# Designing a minibinder for a dinitrogenase iron-molybdenum cofactor biosynthesis protein

An exposed strand edge poses a mixed chemical problem: its backbone groups need hydrogen-bond partners, while the nonpolar side chains around it need cover from water. The site considered here combines such a strand with proline-containing loop surface and the end of a helix. It belongs to a dinitrogenase iron-molybdenum cofactor biosynthesis protein from Eggerthellaceae. All structures and binding outcomes below are computed predictions, and none comes from an experiment.

Target sequence: MRIAVASDDLNVSTNVGRCTSYMCYTVDRGVITQCQNFPNPCLPPVSTAALLHNLGVDLLLSYSLDESVRRVLQEGGVEVVTGVTGTARGAVESYLAHWLLDGEALESEGEAPEELG

Starting binder: SDNLLFHVTIWDDGEPETVILTLDELEELLRELGLDLAELAEEAELYSSYDNDNIVYISFRVDKGGYRVYFIYMYDKNTGELFYYIIIRPLNQ

A model of the two together, with the target as the first chain:
């Protein structure tokens, strides 16, 4: 999967329409395997959705996003998570940690503790 | 060709402005910044690229004259359209 972060330098941008770049992280089996930075040409929302979708982006992490823009992205096949702060890489790692914990919970339903107190 | 249009984004004090320019207008804008398009293009280095079933995206970066300039070539495989984006960002502080 590919996760993009609306970024200014290495940090999550507070302004998605004016972020300087999209930092795109390729994730395989819960691990970041590649990072590419795509400078933002500041396109209108429909064209931005098309660009991100065409770049293979499944998910955009951002600080905030107008609901109308979120809808355009979602209709273009790009899911959005808002309320994200900090470094771009840290934001992706935090998202993956939540995803991995959910996955571990599913896997652990088949696990039994071997040791007894 | 004489019909080429460039989508140029200029960053000033953290605010982007986007304009659509012909080649001659782009050359003039760059000259106003003390830059030369041919020199930038010659010195630019591959920065990021991505190729899949939908798109070819190739970007180049060059730092010169107090500016960071990106050249972005984007080919939409579904429509056959080729887009030229240029981003000019001051190397401040």
């Amino acid at each position: 999967m590919r996760i993009a972060v609306a970024s200014d330098d290495l940090n999550v941008s507070t302004n998605v329409g004016r972020c300087t770049s999209y930092m795109c992280y390729t994730v395989d089996r819960g691990v970041i395997t590649q990072c590419q930075n795509f400078p933002n040409p500041c396109l209108p929302p429909v064209s931005t959705a098309a660009l991100l979708h065409n770049l293979g982006v499944d998910l955009l992490l951002s600080y905030s996003l107008d609901e109308s823009v979120r809808r355009v992205l979602q209709e273009g096949g790009v899911e959005v998570v808002t309320g994200v702060t900090g470094t771009a890489r840290g934001a992706v790692e935090s998202y993956l940690a939540h995803w991995l914990l959910d996955g571990e919970a599913l896997e652990s339903e088949g696990e039994a503790p071997e040791e007894l107190g | 060709s004489d019909n080429l249009l460039f989508h140029v984004t200029i960053w000033d004090d953290g605010e982007p402005e986007t304009v659509i320019l012909t080649l001659d207008e782009l050359e003039e804008l760059l000259r106003e910044l003390g830059l030369d398009l041919a020199e930038l293009a010659e010195e630019a280095e591959l920065y990021s690229s991505y190729d899949n079933d939908n798109i070819v995206y190739i970007s180049f970066r060059v730092d010169k004259g107090g500016y960071r300039v990106y050249f972005i070539y984007m080919y939409d495989k579904n429509t056959g359209e080729l887009f030229y984006y240029i981003i000019i960002r001051p190397l401040n502080q």

The 93-residue binder lays its third strand along target residues Gln36 to Pro39. Its neighboring strands reach the target's Pro41 and Cys42, and the loop after the third strand meets the helix around the target's Asn54. Every edit is made in the binder, and each candidate is compared with the parent sequence, the best design up to that point.

1. The first candidate has tryptophan in place of Tyr47, arginine in place of Ser48 and alanine in place of Ile72. Computed binding goes down sharply, and no reliable complex is predicted. In the parent, Tyr47 and Ser48 both hydrogen-bond to the target's Asn37, while Ile72 only grazes its Pro39. Two larger side chains may crowd the strand pairing, although the three edits cannot be separated.

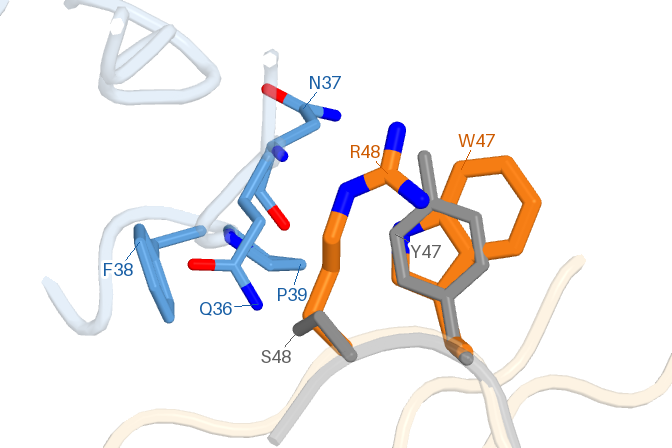
Trp47 and Arg48 overlaid on the parent's pose near target Gln36 to Pro39, with old side chains gray, new ones orange and target residues blue. Only one of the repeated predictions is pictured each time, with dashes for its possible hydrogen bonds; the text counts only contacts that most of the models share.

2. With isoleucine in place of Tyr85, the candidate scores below the parent. Tyrosine lies against both Pro41 and Leu43 of the target, whereas isoleucine reaches only Pro41. A short, branched side chain probably covers this nonpolar loop less well.

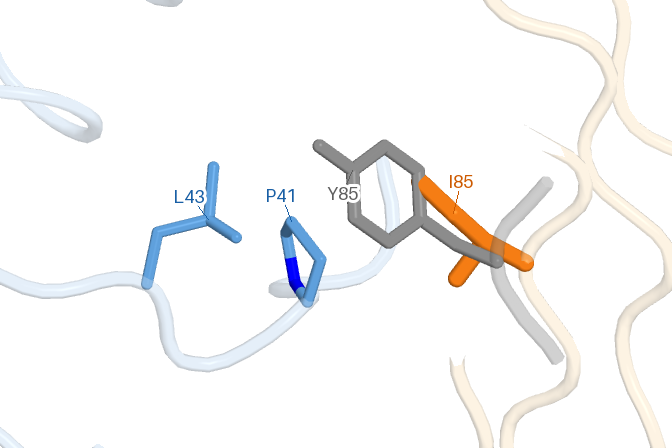
Isoleucine in place of Tyr85, beside target Pro41 and Leu43.

3. Arginine goes in place of the binder's Asn54, and computed binding goes up. The old side chain simply rests against the target's own Asn54. Arginine keeps that contact and adds a hydrogen bond to the backbone of the target's His53. Carbonyls near a helix end often lack partners, which plausibly suits a long hydrogen-bond donor. Arg54 joins the parent sequence.

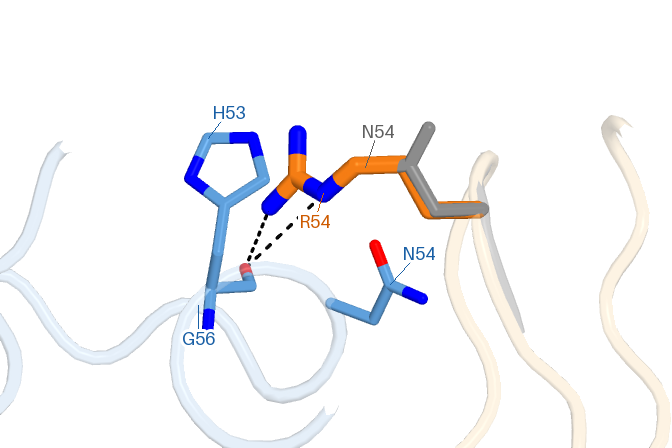
Arginine in place of binder Asn54, near target His53, Asn54 and Gly56.

4. This candidate carries arginine in place of Glu15, isoleucine in place of Arg54 and lysine in place of Ile72. It scores far below the parent and has no dependable bound pose. Position 15 now presents a positive charge to the target's Arg18, formerly its salt-bridge partner. Isoleucine has no side-chain donor for the target's His53, and lysine brings charge to a nonpolar position. Any of these could contribute.

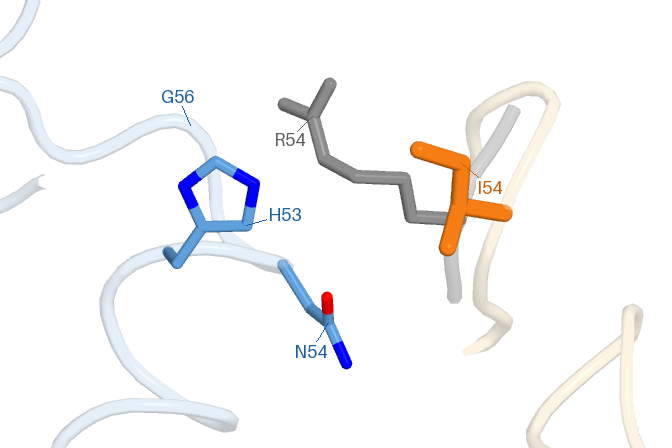
Isoleucine in place of Arg54, overlaid on the parent's pose near target His53, Asn54 and Gly56.

5. Three edits come together: valine in place of Glu15, threonine in place of Ser48 and phenylalanine in place of Tyr50. The result scores above the parent. Thr48 preserves the hydrogen bond to the backbone of the target's Asn37 and also meets its Phe38, presumably through the extra methyl group. Phe50 covers target Arg2, Phe38 and Leu55 as tyrosine did, while Val15 gives up the salt bridge to Arg18. Elsewhere, binder Tyr57 gains a hydrogen bond to the target's Pro39 backbone, and binder Asp76 gains one to its Asn54. No single edit can take the credit, and all three are carried forward.

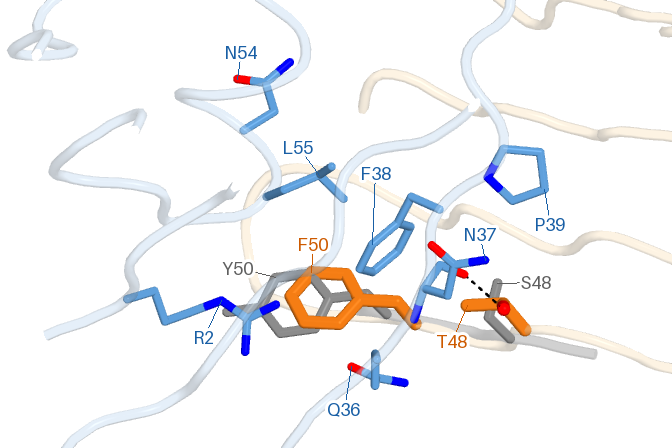
Phenylalanine in place of Tyr50 and threonine in place of Ser48, near target Arg2, Asn37, Phe38 and Leu55.

6. Threonine in place of Leu4 leaves computed binding essentially unchanged. Neither side chain makes lasting contact with the target, so this loop position appears to matter little to the interface. Leu4 stays.

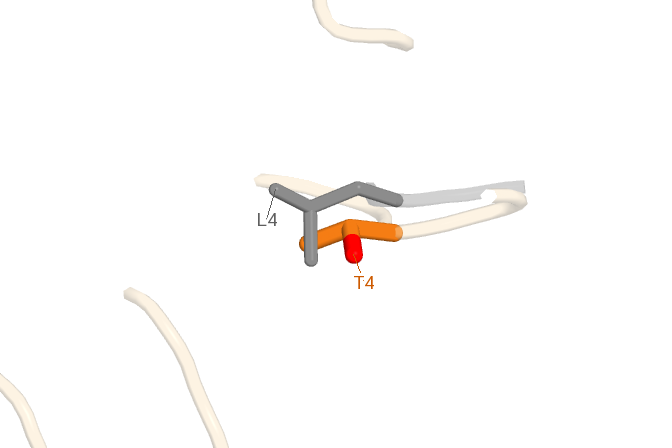
Threonine in place of Leu4, with no target residue close enough to be drawn.

7. The next candidate, with serine in place of Gly14 and phenylalanine in place of Tyr70, scores level with the parent. Phe70 sits against the target's Pro39 just as tyrosine does, suggesting that the hydroxyl is dispensable. Ser14 forms a backbone hydrogen bond to the target's Asn15 without evident net benefit. Neither edit is kept.

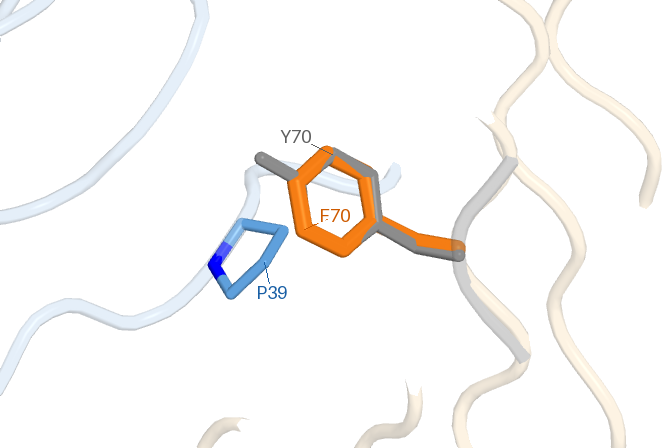
Phenylalanine in place of Tyr70, beside target Pro39.

8. With histidine in place of Thr48 and phenylalanine in place of Tyr57, computed binding goes down steeply. His48 touches the target's Asn37 but loses both the hydrogen bond to its backbone and the contact with Phe38. Phe57 lies against target Phe38, Leu51 and Leu55, yet has no hydroxyl to offer the Pro39 backbone. Binder Met74 and Ile87 also lose contacts. Removing two hydrogen bonds at once may loosen the center of the interface, though each edit's share is unknown.

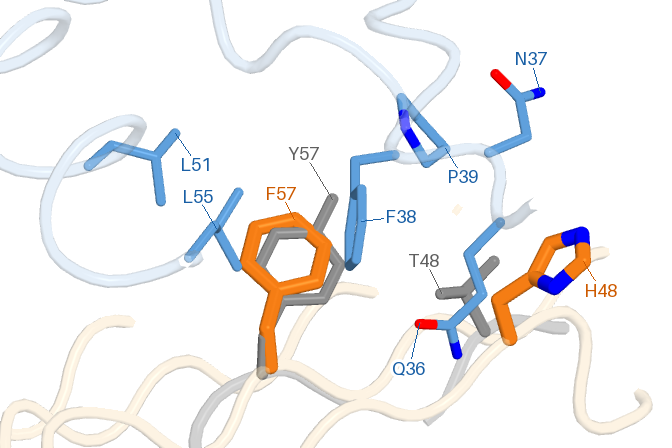
Phenylalanine in place of Tyr57 and histidine in place of Thr48, near target Asn37, Phe38, Pro39, Leu51 and Leu55.

9. Valine in place of Ile55 makes no appreciable difference to computed binding. The smaller side chain still rests on the target's Asn54. Binder Tyr57 loses its hydrogen bond to the target's Pro39, while binder Thr18 gains bonds to the backbone of Pro41 and Cys42, so the changes may offset one another. The parent retains Ile55.

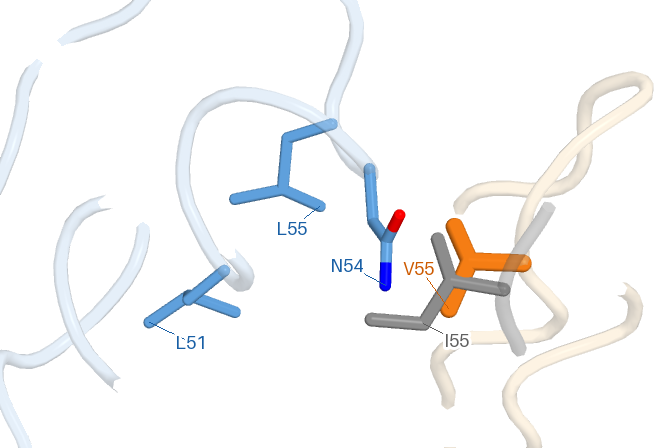
Valine in place of Ile55, near target Leu51, Asn54 and Leu55.

10. Methionine in place of Arg54, together with aspartate in place of Ile55, scores below the parent. Methionine still lies along the target's His53 and Asn54 but cannot donate arginine's hydrogen bond. Asp55 keeps contact with the target's Asn54 while placing a charge near a leucine-bearing surface, and binder Tyr57 loses its bond to Pro39. Either edit could account for the decline.

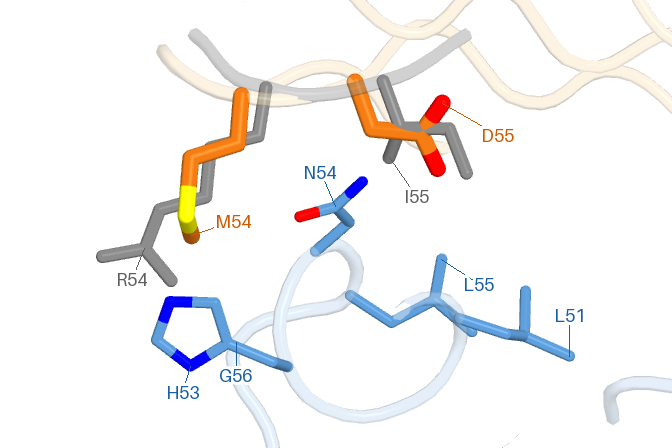
Methionine in place of Arg54 and aspartate in place of Ile55, near target Leu51, His53, Asn54 and Leu55.

11. Here the edits are valine in place of Tyr57, phenylalanine in place of Tyr70 and glutamate in place of Arg89. Computed binding goes down a long way, leaving no credible pose. Phe70 is tolerated in candidate 7, so the other two are likelier causes. Valine removes the ring that covers the target's Phe38, and glutamate reverses a charge that paired with the target's Asp9.

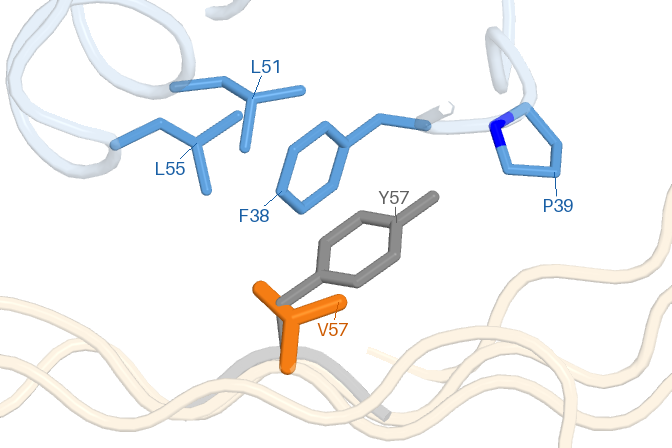
Valine in place of Tyr57, overlaid on the parent's pose near target Phe38, Pro39, Leu51 and Leu55.

12. This candidate has phenylalanine in place of Tyr47 and leucine in place of Asp76. Computed binding goes up. Phe47 gives up a hydrogen bond to the target's Asn37 but lies against both that residue and Pro39. Leu76 only brushes the target's Asn54, to which aspartate was hydrogen-bonded. Those two bonds may barely have repaid the cost of shedding water, although the contacts alone do not establish this. Both edits enter the parent sequence.

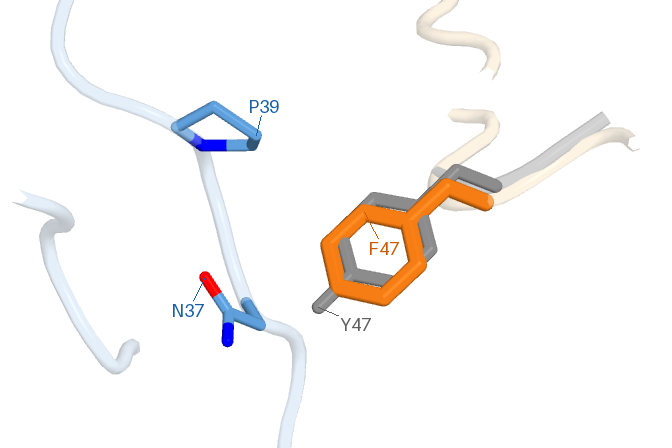
Phenylalanine in place of Tyr47, beside target Asn37 and Pro39.

13. Serine in place of Thr48 and tyrosine in place of Ile55 give a candidate that scores far below the parent. Serine keeps the hydrogen bond to the target's Asn37 backbone but loses Phe38. Tyr55 still touches the target's Asn54, yet neighboring Arg54 loses its contacts with the helix altogether. The bulky ring may displace the binder's loop, compounding the loss of threonine's methyl group.

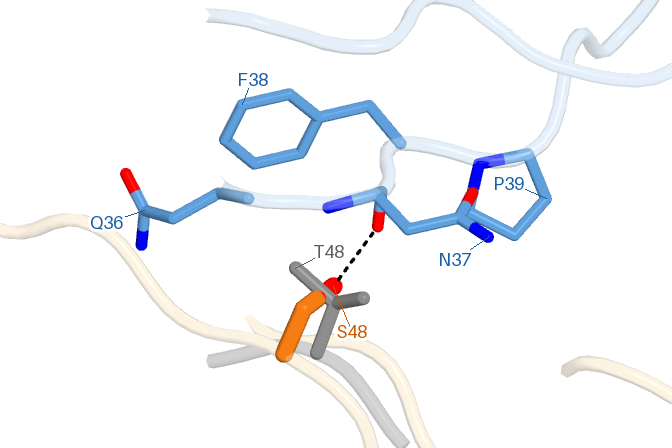
Serine in place of Thr48, beside target Gln36, Asn37, Phe38 and Pro39.

14. With valine in place of Ile55 and methionine in place of Tyr85, computed binding holds steady. Val55 again rests on the target's Asn54. Met85 touches the target's Pro41 but not Leu43, just as isoleucine does in candidate 2, so losing Leu43 cannot fully explain that earlier decline. Flexible methionine may fit the loop better, or new contacts from binder Thr9 and Thr18 to Pro41 may compensate. The parent is unchanged.

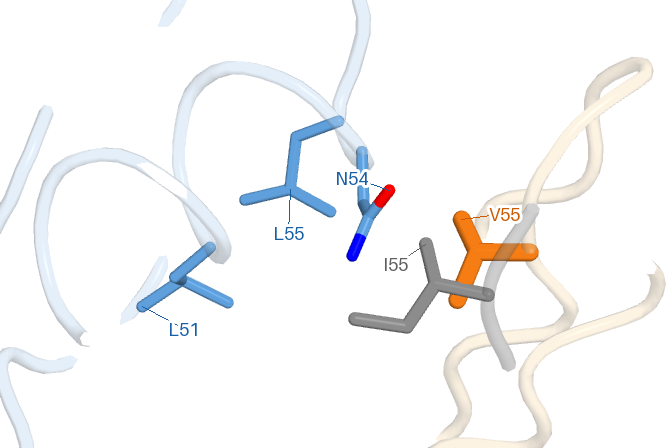
Valine in place of Ile55, shown with target Leu51, Asn54 and Leu55.

15. The candidate with glutamine in place of Asn52, glutamine in place of Arg54 and alanine in place of Ile55 scores below the parent. Gln52 loses asparagine's hydrogen bond to the backbone of the target's Asn54. Gln54 only skims the helix end, without the bond to His53, while Ala55 remains in contact. The loop probably needs donors of the proper reach, since polar character alone does not preserve these bonds.

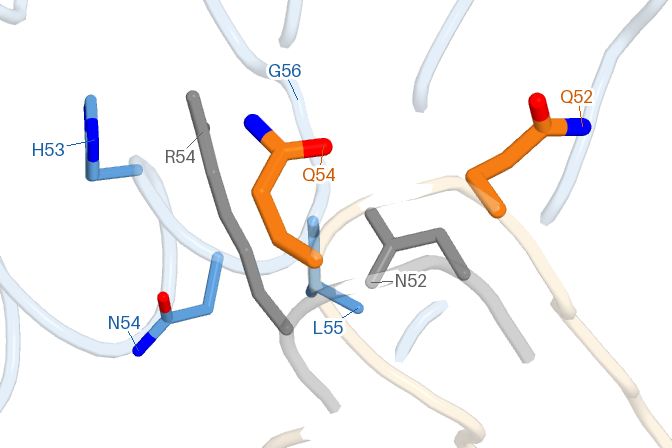
Glutamine in place of both Asn52 and Arg54, near target His53, Asn54, Leu55 and Gly56.

16. Leucine in place of Phe50 scores about even with the parent. It no longer reaches the target's Arg2 but still covers Phe38 and Leu55, which suggests that nonpolar bulk matters more here than aromaticity. Binder Tyr57 shifts from the target's Pro39 to Leu55, again losing its hydrogen bond without a net penalty. Phe50 remains.

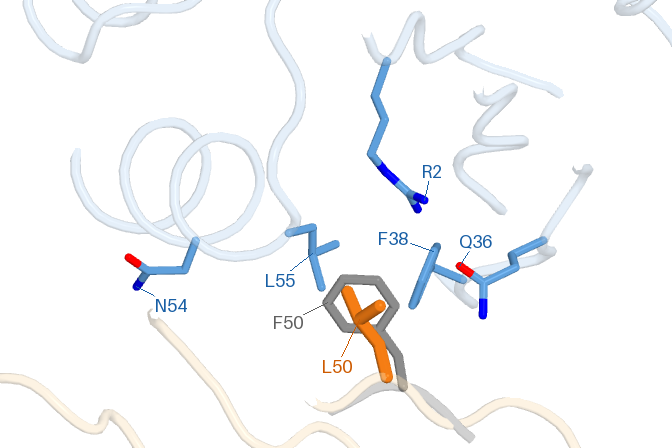
Leucine in place of Phe50, near target Arg2, Phe38 and Leu55.

17. Serine goes in place of Phe50, aspartate in place of Tyr70 and threonine in place of Ile72. Computed binding goes down markedly. Ser50 retains only the target's Phe38, Asp70 sets a charge against Pro39, and Thr72 makes no lasting contact. Binder Thr48 also trades its bond to the target's Asn37 backbone for one to Gln36. Together, these smaller polar residues probably cover the nonpolar surface poorly.

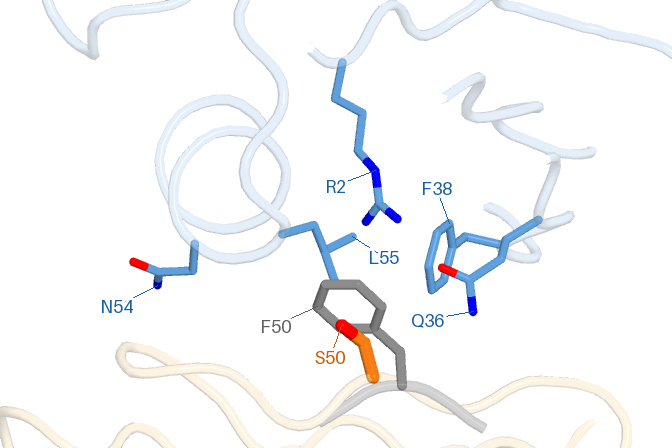
Serine in place of Phe50, near target Arg2, Phe38 and Leu55.

18. For histidine in place of Tyr70, computed binding stays much the same. The imidazole lies against the target's Pro39, as the tyrosine and phenylalanine rings do, so any of these flat rings seems adequate. The parent keeps Tyr70.

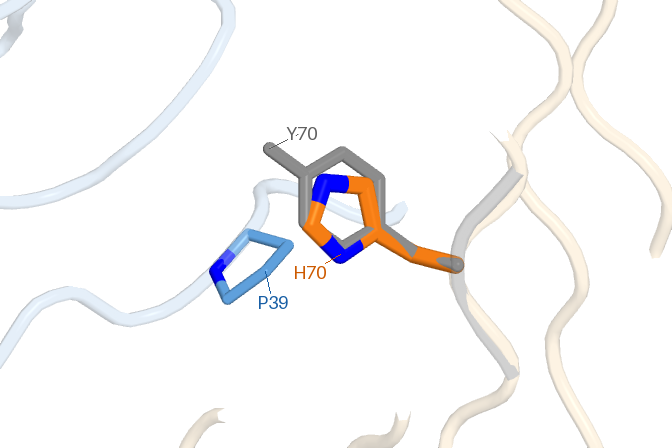
Histidine in place of Tyr70, beside target Pro39.

The best design overall is candidate 12, which carries Val15, Phe47, Thr48, Phe50, Arg54 and Leu76. Its computed binding is far above that of the starting binder, and its interface is predicted with confidence.

Final binder: SDNLLFHVTIWDDGVPETVILTLDELEELLRELGLDLAELAEEAELFTSFDNDRIVYISFRVDKGGYRVYFIYMYLKNTGELFYYIIIRPLNQ

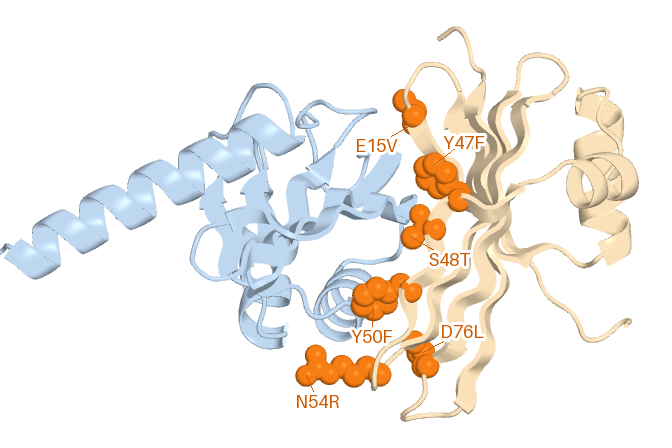
The whole final complex, with the target pale blue, the binder pale orange and side chains that differ from the start as orange spheres.

For this target, the predictions favor nonpolar cover around a few hydrogen bonds to its backbone. Along the strand edge, binder Ser49 pairs with target Gln36, and threonine at position 48 bonds to the Asn37 backbone while touching Phe38. The target's Phe38, Pro39 and Leu55 are well served by phenylalanine at binder position 47, phenylalanine or leucine at 50, tyrosine at 57 and a ring at 70. At the helix end, the predictions favor arginine at 54, the clearest single-edit gain, flanked by Asn52 and isoleucine or valine at 55. Tyrosine or methionine at 85 suits the target's Pro41. Binder Thr9, Trp11, Pro16, Met74 and Ile87 complete the interface but are never varied.

The predictions disfavor isoleucine at 85. On the less certain evidence of combined edits, they also disfavor bulky residues at 48, tyrosine or aspartate at 55, replacement of Arg54 or Tyr57, small polar or charged residues over the target's Phe38 and Pro39, and charge reversals opposite its Arg18 or Asp9.